# Mutating a minibinder against sigma-70

The target is RNA polymerase subunit sigma-70 from Pseudomonadota, possibly a single domain of it.

Target sequence: MPSQSEQEVRKGLPALLPRMWRYSLVLSKKRDIADDLTQSGAERALNKASQYQSGTRLDAWTFSIISSIWKNQLRSDSVRRGQGVQSVDEVELEAVGSDSETNIFGVQVLNLVMKLPSEQKDVVFLVYVEGYSYKEAASVLDIPIGTVMSRLAAGRKKINEAVNATSTTKQGGL

Starting binder sequence: MSLKENYKLKAERLYKELKENSKNMTQDEKEKILQQLEFVHAVFGPSAMSDEDLEEAFRIVAQ

The predicted pose of the binder on its target:
């Protein structure tokens, strides 16, 4: 008989897949990697469903799984960063899945978040796109809350700069 | 509608919710709203989220 934790994961996970994919896309900037990361996150969630604490936030738990998988992939990919000049990947802006989870304003910010440095993307996504508190984001990412706050401050500044960069400001480029 | 206008409307709705319903909110719920208001102010400036309203939001959440 599946445990209550396993039943909750099996029942709740399908509705989370669009949000998990959105997060995976922000992290990876590539649709194919986001698909693989989402599938890996879902498979791990199902395989480790007995570790889910019944009655806690399932979405936070699944995002922590994705963050863990992604962190491990970055570690494995560290050798390849020596050739990675093509970090400017073409990323399609995708409509995000569920009507109950869809935030039109979040989609617009999503494009800006994708352009952030890797260290800031996850924190900014969780707080400003998914609406997590600083404390919740710190728990999901397993980092100190002070690190969350400093990364958010840097992220806000970069997003402000990106928003203002749409203004045409030409100086003689002598 | 521009991104700034969209976020200004979001900030107006969230600020109104905070002012009218803070007594029925947990501290976590109030802090989440404040974090969004801070974002709008920091990114889009005081024309999207006024200094005065942000200061009031801080006071409400601090209670």

Every structure and outcome described here is a computed prediction, and no binding has been measured.

## The N-terminal loop

In the first round, with S2->T in the binder, predicted binding comes out about equal to that of the starting design, which remains the baseline. Neither serine nor threonine keeps a steady contact with the target from this loop position, so the added methyl group has little to act on.

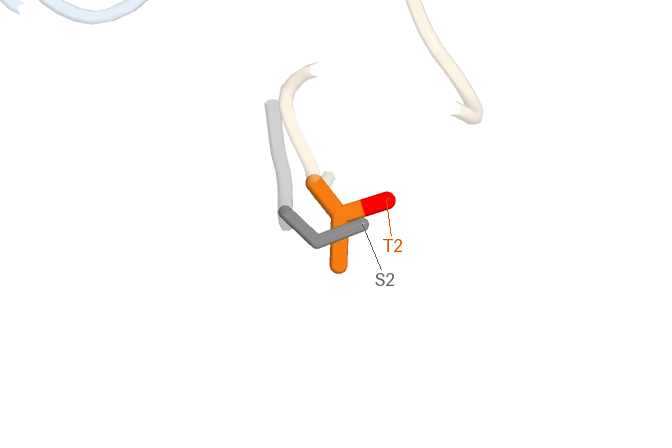
S2->T, with no target residue near enough to draw; close-ups show the old side chain in gray, the new one in orange and target residues in blue. Throughout, dashed lines are the polar contacts of just the one model drawn; the discussion ignores those that don't recur across predictions.

## The second helix

If we introduce V43->M, we see much looser predicted binding, and the baseline stands. The binder's V43 rests against the target's R156 and I159, with a backbone hydrogen bond to N160. Methionine yields no reliable placement of the binder, which suggests that the site has little room for a longer side chain.

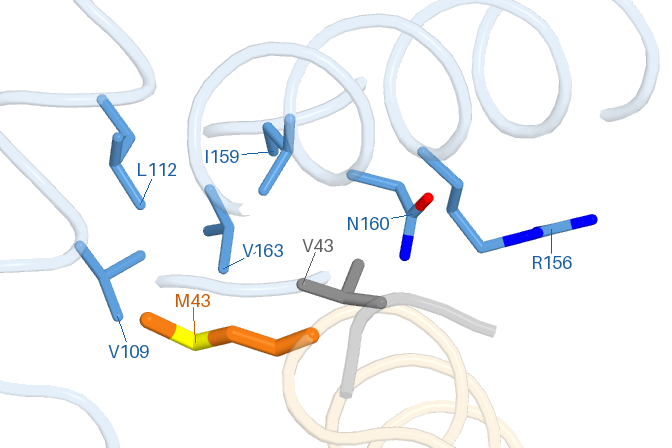
V43->M among target residues including R156, I159 and N160.

With K32->F installed, the design is predicted to be a far inferior binder, and the mutation is dropped. K32 lies along the target's Y132 and S133 and forms a salt bridge with E136, despite the like charge of the target's R57 nearby. The variant cannot be positioned with confidence, plausibly because a rigid, uncharged ring cannot replace that bridge.

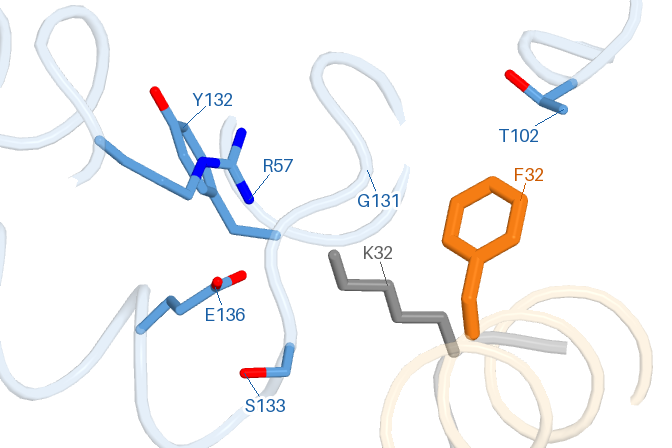
K32->F beside target residues including R57, Y132, S133 and E136.

## The first helix

With N6->V, predicted binding comes out weaker than for the baseline, so asparagine stays. N6 touches the target's F105 and hydrogen-bonds to Q108. Valine has no polar side-chain group, and its branching is less favorable in a helix. Either could matter, but the variant's placement is too uncertain to tell.

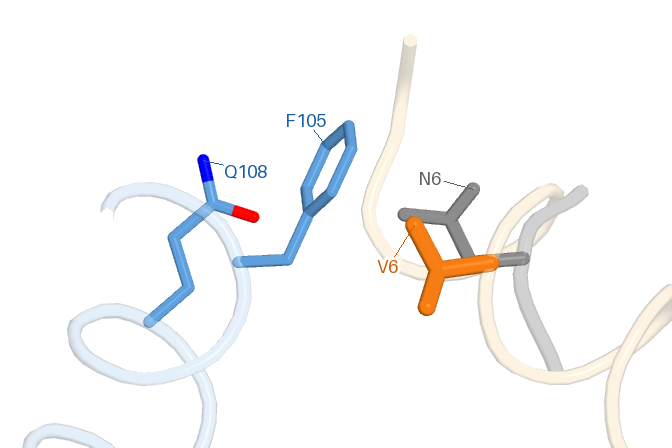
N6->V next to the target's F105 and Q108.

If we introduce Y7->E, predicted binding holds steady, and the baseline is unchanged. Tyrosine packs against the target's F105 and V109, whereas glutamate hydrogen-bonds to the target's Y128. Elsewhere, the binder's L3 picks up F105, and its Q36 gains packing and a backbone hydrogen bond with Y128. These new contacts may offset the loss of the ring.

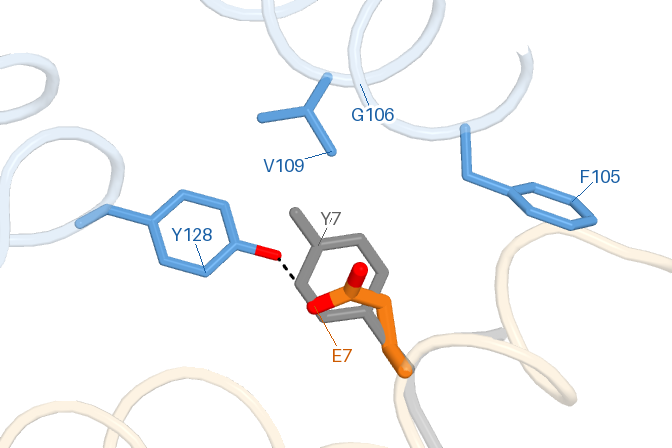
Y7->E with the target's F105, G106, V109 and Y128.

## The middle and end of the second helix

With F39->W installed, the design is expected to be an inferior binder, and phenylalanine is kept. F39 sits against the target's Y128 and I159. Tryptophan retains both and also reaches R156, so the contacts alone do not explain the decline. The larger ring may simply fit less comfortably.

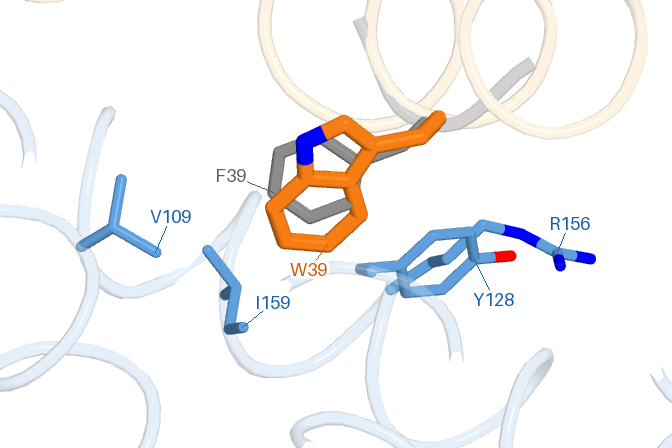
F39->W with the target's V109, Y128, R156 and I159.

With Q36->W, computed binding comes out weaker than for the baseline, and the mutation is set aside. The binder's Q36 hydrogen-bonds to the backbone of the target's V127, a task suited to a slim, flexible amide. Tryptophan leaves the binding arrangement unresolved, perhaps because its bulk prevents so close an approach.

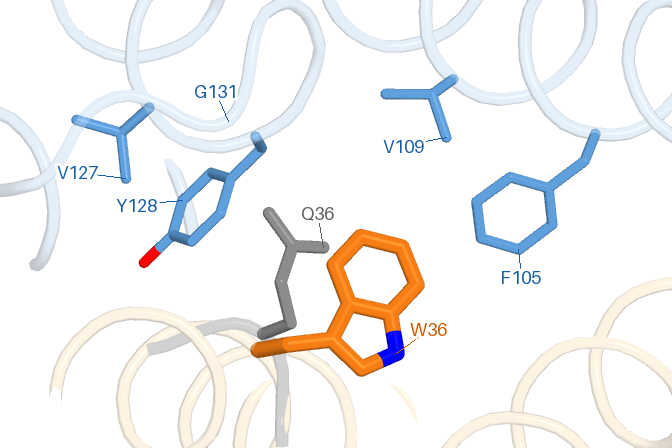
Q36->W near target residues including V127, Y128 and G131.

If we introduce F44->Y, we see looser predicted binding, so the baseline holds. The binder's F44 makes a nonpolar contact with the target's V163. Tyrosine adds only a hydroxyl, yet no dependable complex emerges. That group may be costly to bury in hydrophobic surroundings.

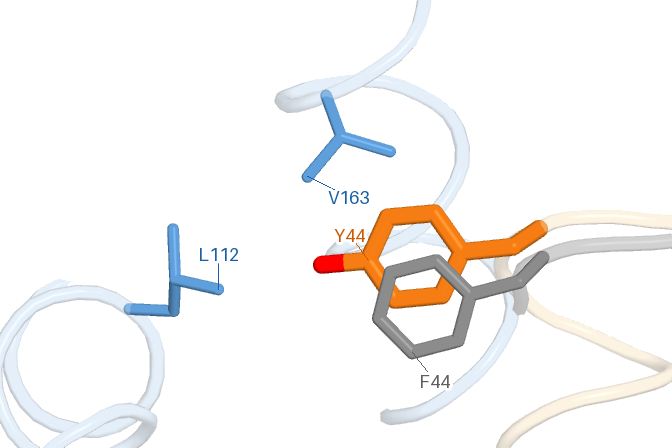
F44->Y beside the target's L112 and V163.

With S47->E installed, the design is predicted to be a superior binder and becomes the baseline. Position 47 lies in the loop after the binder's second helix, and neither residue there touches the target consistently. The contacts therefore offer no explanation, although an effect on the loop's shape or the binder's overall charge is conceivable.

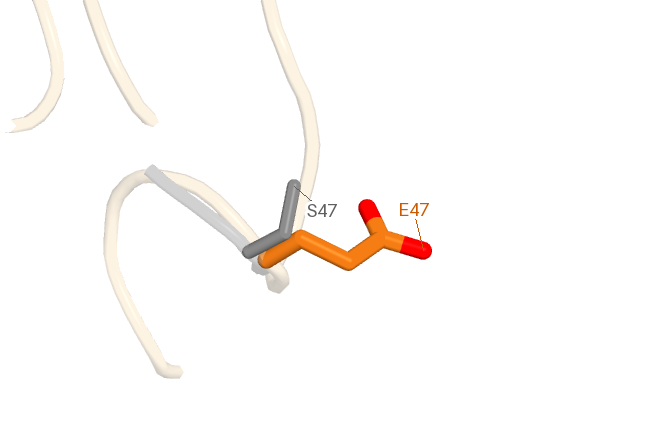
S47->E, with no target residue close enough to be shown.

With A42->G, predicted binding comes out stronger than for the new baseline, and glycine is carried forward alongside E47. The binder's A42 presses on the target's R156, while glycine only grazes R156 and N160. Glycine usually destabilizes a helix, so one possible reading is that removing the methyl group relieves enough crowding to repay that cost.

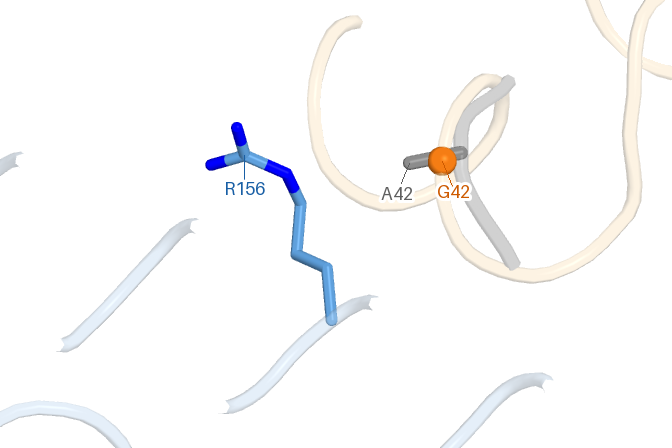
A42->G opposite the target's R156.

## The first helix and the target's F105

If we introduce N6->H, we see tighter predicted binding, and H6 joins E47 and G42 in the baseline. Going into this round, N6 no longer has any steady target contact. Histidine settles against the target's F105, which also gains the binder's L3 while losing its Y7. The flat imidazole ring plausibly suits this aromatic partner, though the shift in neighboring contacts may contribute.

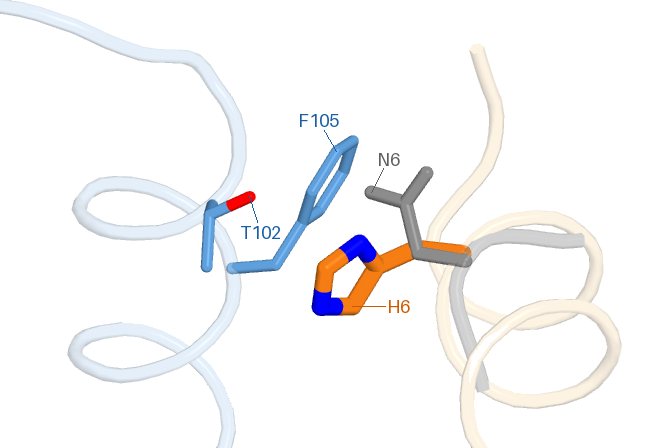
N6->H with the target's T102 and F105.

With L3->E installed, the design is predicted to be a far inferior binder, so leucine remains. L3 packs against the target's F105 and Q108. Glutamate instead touches G106 and Q108 and hydrogen-bonds to the target backbone from V107 to V109. The binder's H6 loses F105, its Y7 and F39 gain that residue, and Y7 also bonds to the backbone of G106. The new hydrogen bonds apparently fail to compensate for placing a charge here and disturbing the packing of L3 and H6.

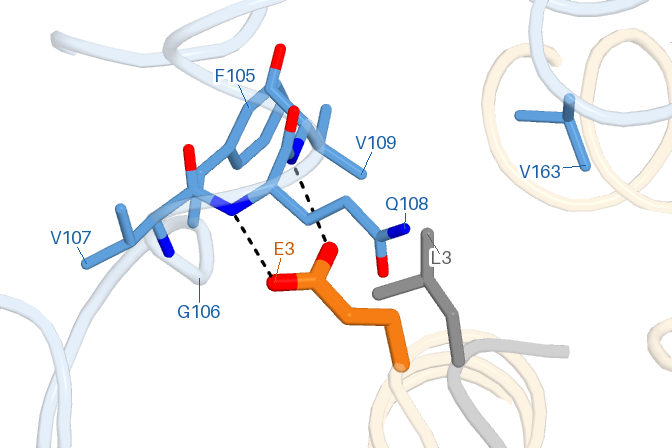
L3->E near target residues including F105, G106, V107, Q108 and V109.

With H6->F, predicted binding comes out weaker than for the baseline, which keeps histidine. Both rings lie against the target's F105, so the contacts do not account for the difference. Taken with the valine result, it hints that this position prefers a compact side chain with some polarity to a purely hydrophobic one.

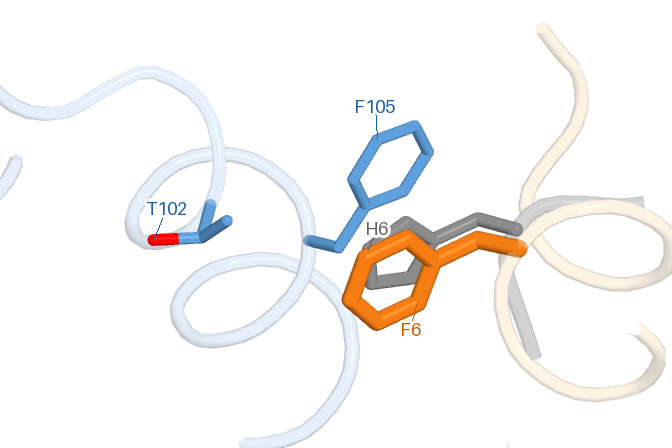
H6->F with the target's T102 and F105.

## The face against the target's Y128, and the third helix

If we introduce F39->I, we see much looser predicted binding, and the mutation is discarded. In the current baseline, the steady partner of the binder's F39 is the target's Y128. Isoleucine gives no trustworthy docked arrangement, possibly because a shorter, branched side chain cannot reproduce the contact between aromatic rings.

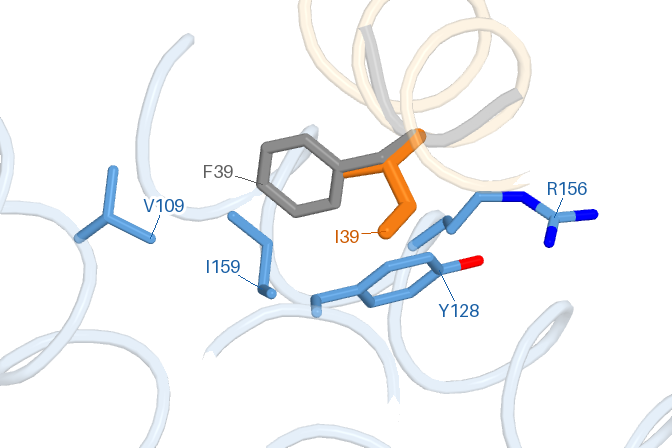
F39->I, laid onto the earlier design's pose, with the target's V109, Y128, R156 and I159.

With F58->M installed, the design is expected to be an equivalent binder, and the baseline keeps F58. This position in the binder's third helix has no lasting contact with the target before or after the mutation. Exchanging one sizeable hydrophobic residue for another seems to be tolerated here.

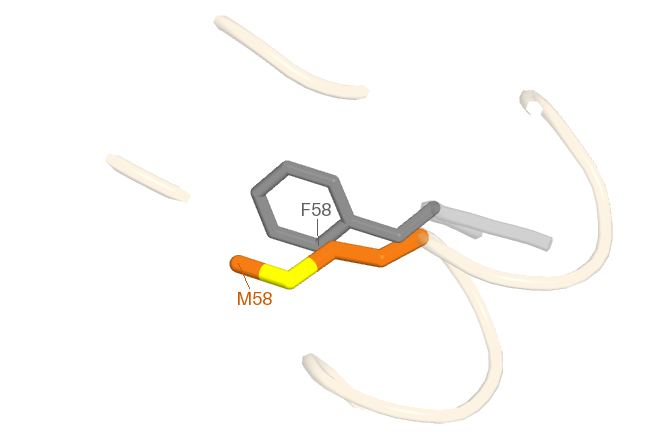
F58->M, with no target residue within drawing range.

## The second helix between the target's Y128 and I159

With F39->V, predicted binding comes out far weaker than for the baseline, and F39 is retained. Valine is smaller still than isoleucine, and the binder again finds no convincing position. It probably leaves unfilled the space that phenylalanine occupies against the target's Y128.

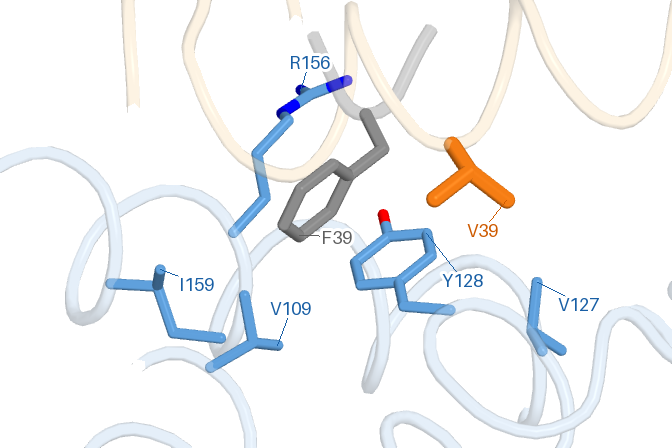
F39->V with the target's V109, V127, Y128, R156 and I159.

If we introduce F39->L, we see much looser predicted binding, leaving the baseline as it is. Leucine suits helices and lacks the beta branch of valine and isoleucine, yet the phenylalanine contact with the target's Y128 again gives way to an uncertain complex. Branching alone is thus an unlikely cause. Since tryptophan also falls short, though by less, the site appears to want an aromatic ring of phenylalanine's size.

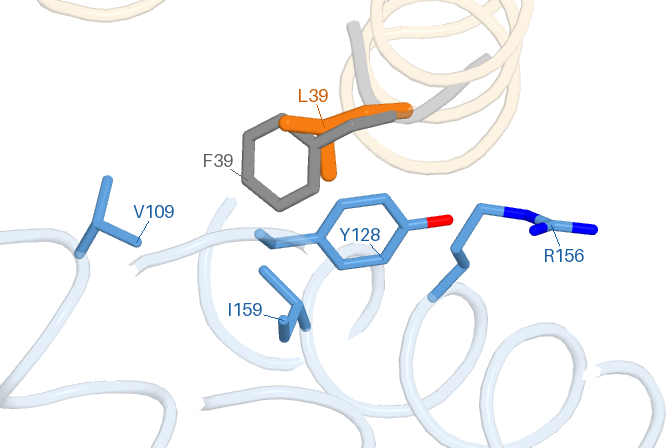
F39->L with the target's V109, Y128, R156 and I159.

With V43->I installed, the design is predicted to be a far inferior binder, and valine stays. Isoleucine preserves the packing against the target's R156 and I159 and the backbone hydrogen bond to N160, so the contacts do not reveal the cause. Together with methionine, it suggests a tight limit on size, where even one extra carbon is costly.

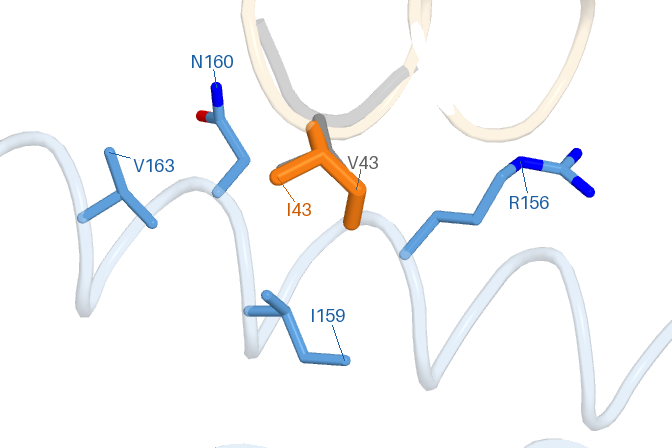
V43->I with the target's R156, I159, N160 and V163.

## The resulting interface

The best design carries N6->H, A42->G and S47->E. Its predicted binding is far better than that of the starting design, and its interface is modelled with confidence.

Final binder sequence: MSLKEHYKLKAERLYKELKENSKNMTQDEKEKILQQLEFVHGVFGPEAMSDEDLEEAFRIVAQ

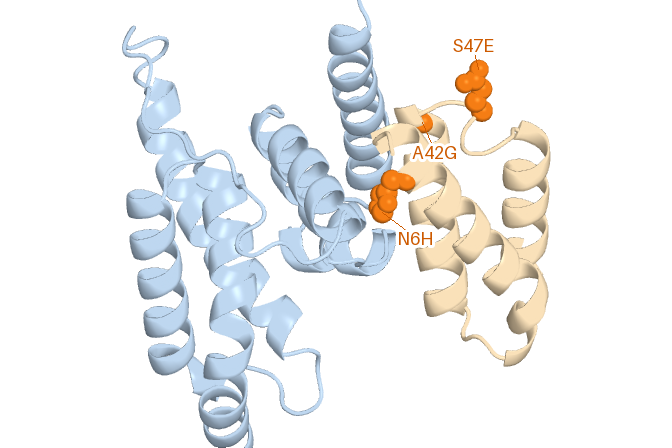
The whole final complex, with the target in pale blue, the binder in pale orange and the side chains that differ from the start as orange spheres.

The predictions favor a closely fitted hydrophobic face on the binder's second helix: phenylalanine at 39 against the target's Y128, valine at 43 against R156 and I159, and phenylalanine at 44 against V163. Glycine is preferred to alanine at 42, facing R156.

Along the same helix, they favor retaining the polar contacts: lysine at 32 for the salt bridge to the target's E136, and glutamine at 36 for the backbone of V127 and Y128. The binder's Q35 bonds to the backbone of the target's Y132 and Y134, and its E38 to Y134, but neither position has been varied.

On the first helix, the predictions favor leucine at 3 and histidine at 6 around the target's F105, while position 7 accepts tyrosine or glutamate. Away from the contact surface, glutamate at 47 is favored for unclear reasons, and the conservative mutations at 2 and 58 make little difference.

The changes they disfavor are aliphatic residues or tryptophan at 39, side chains larger than valine at 43, an added hydroxyl at 44, bulky aromatics at 32 or 36, glutamate at 3, and valine or phenylalanine at 6.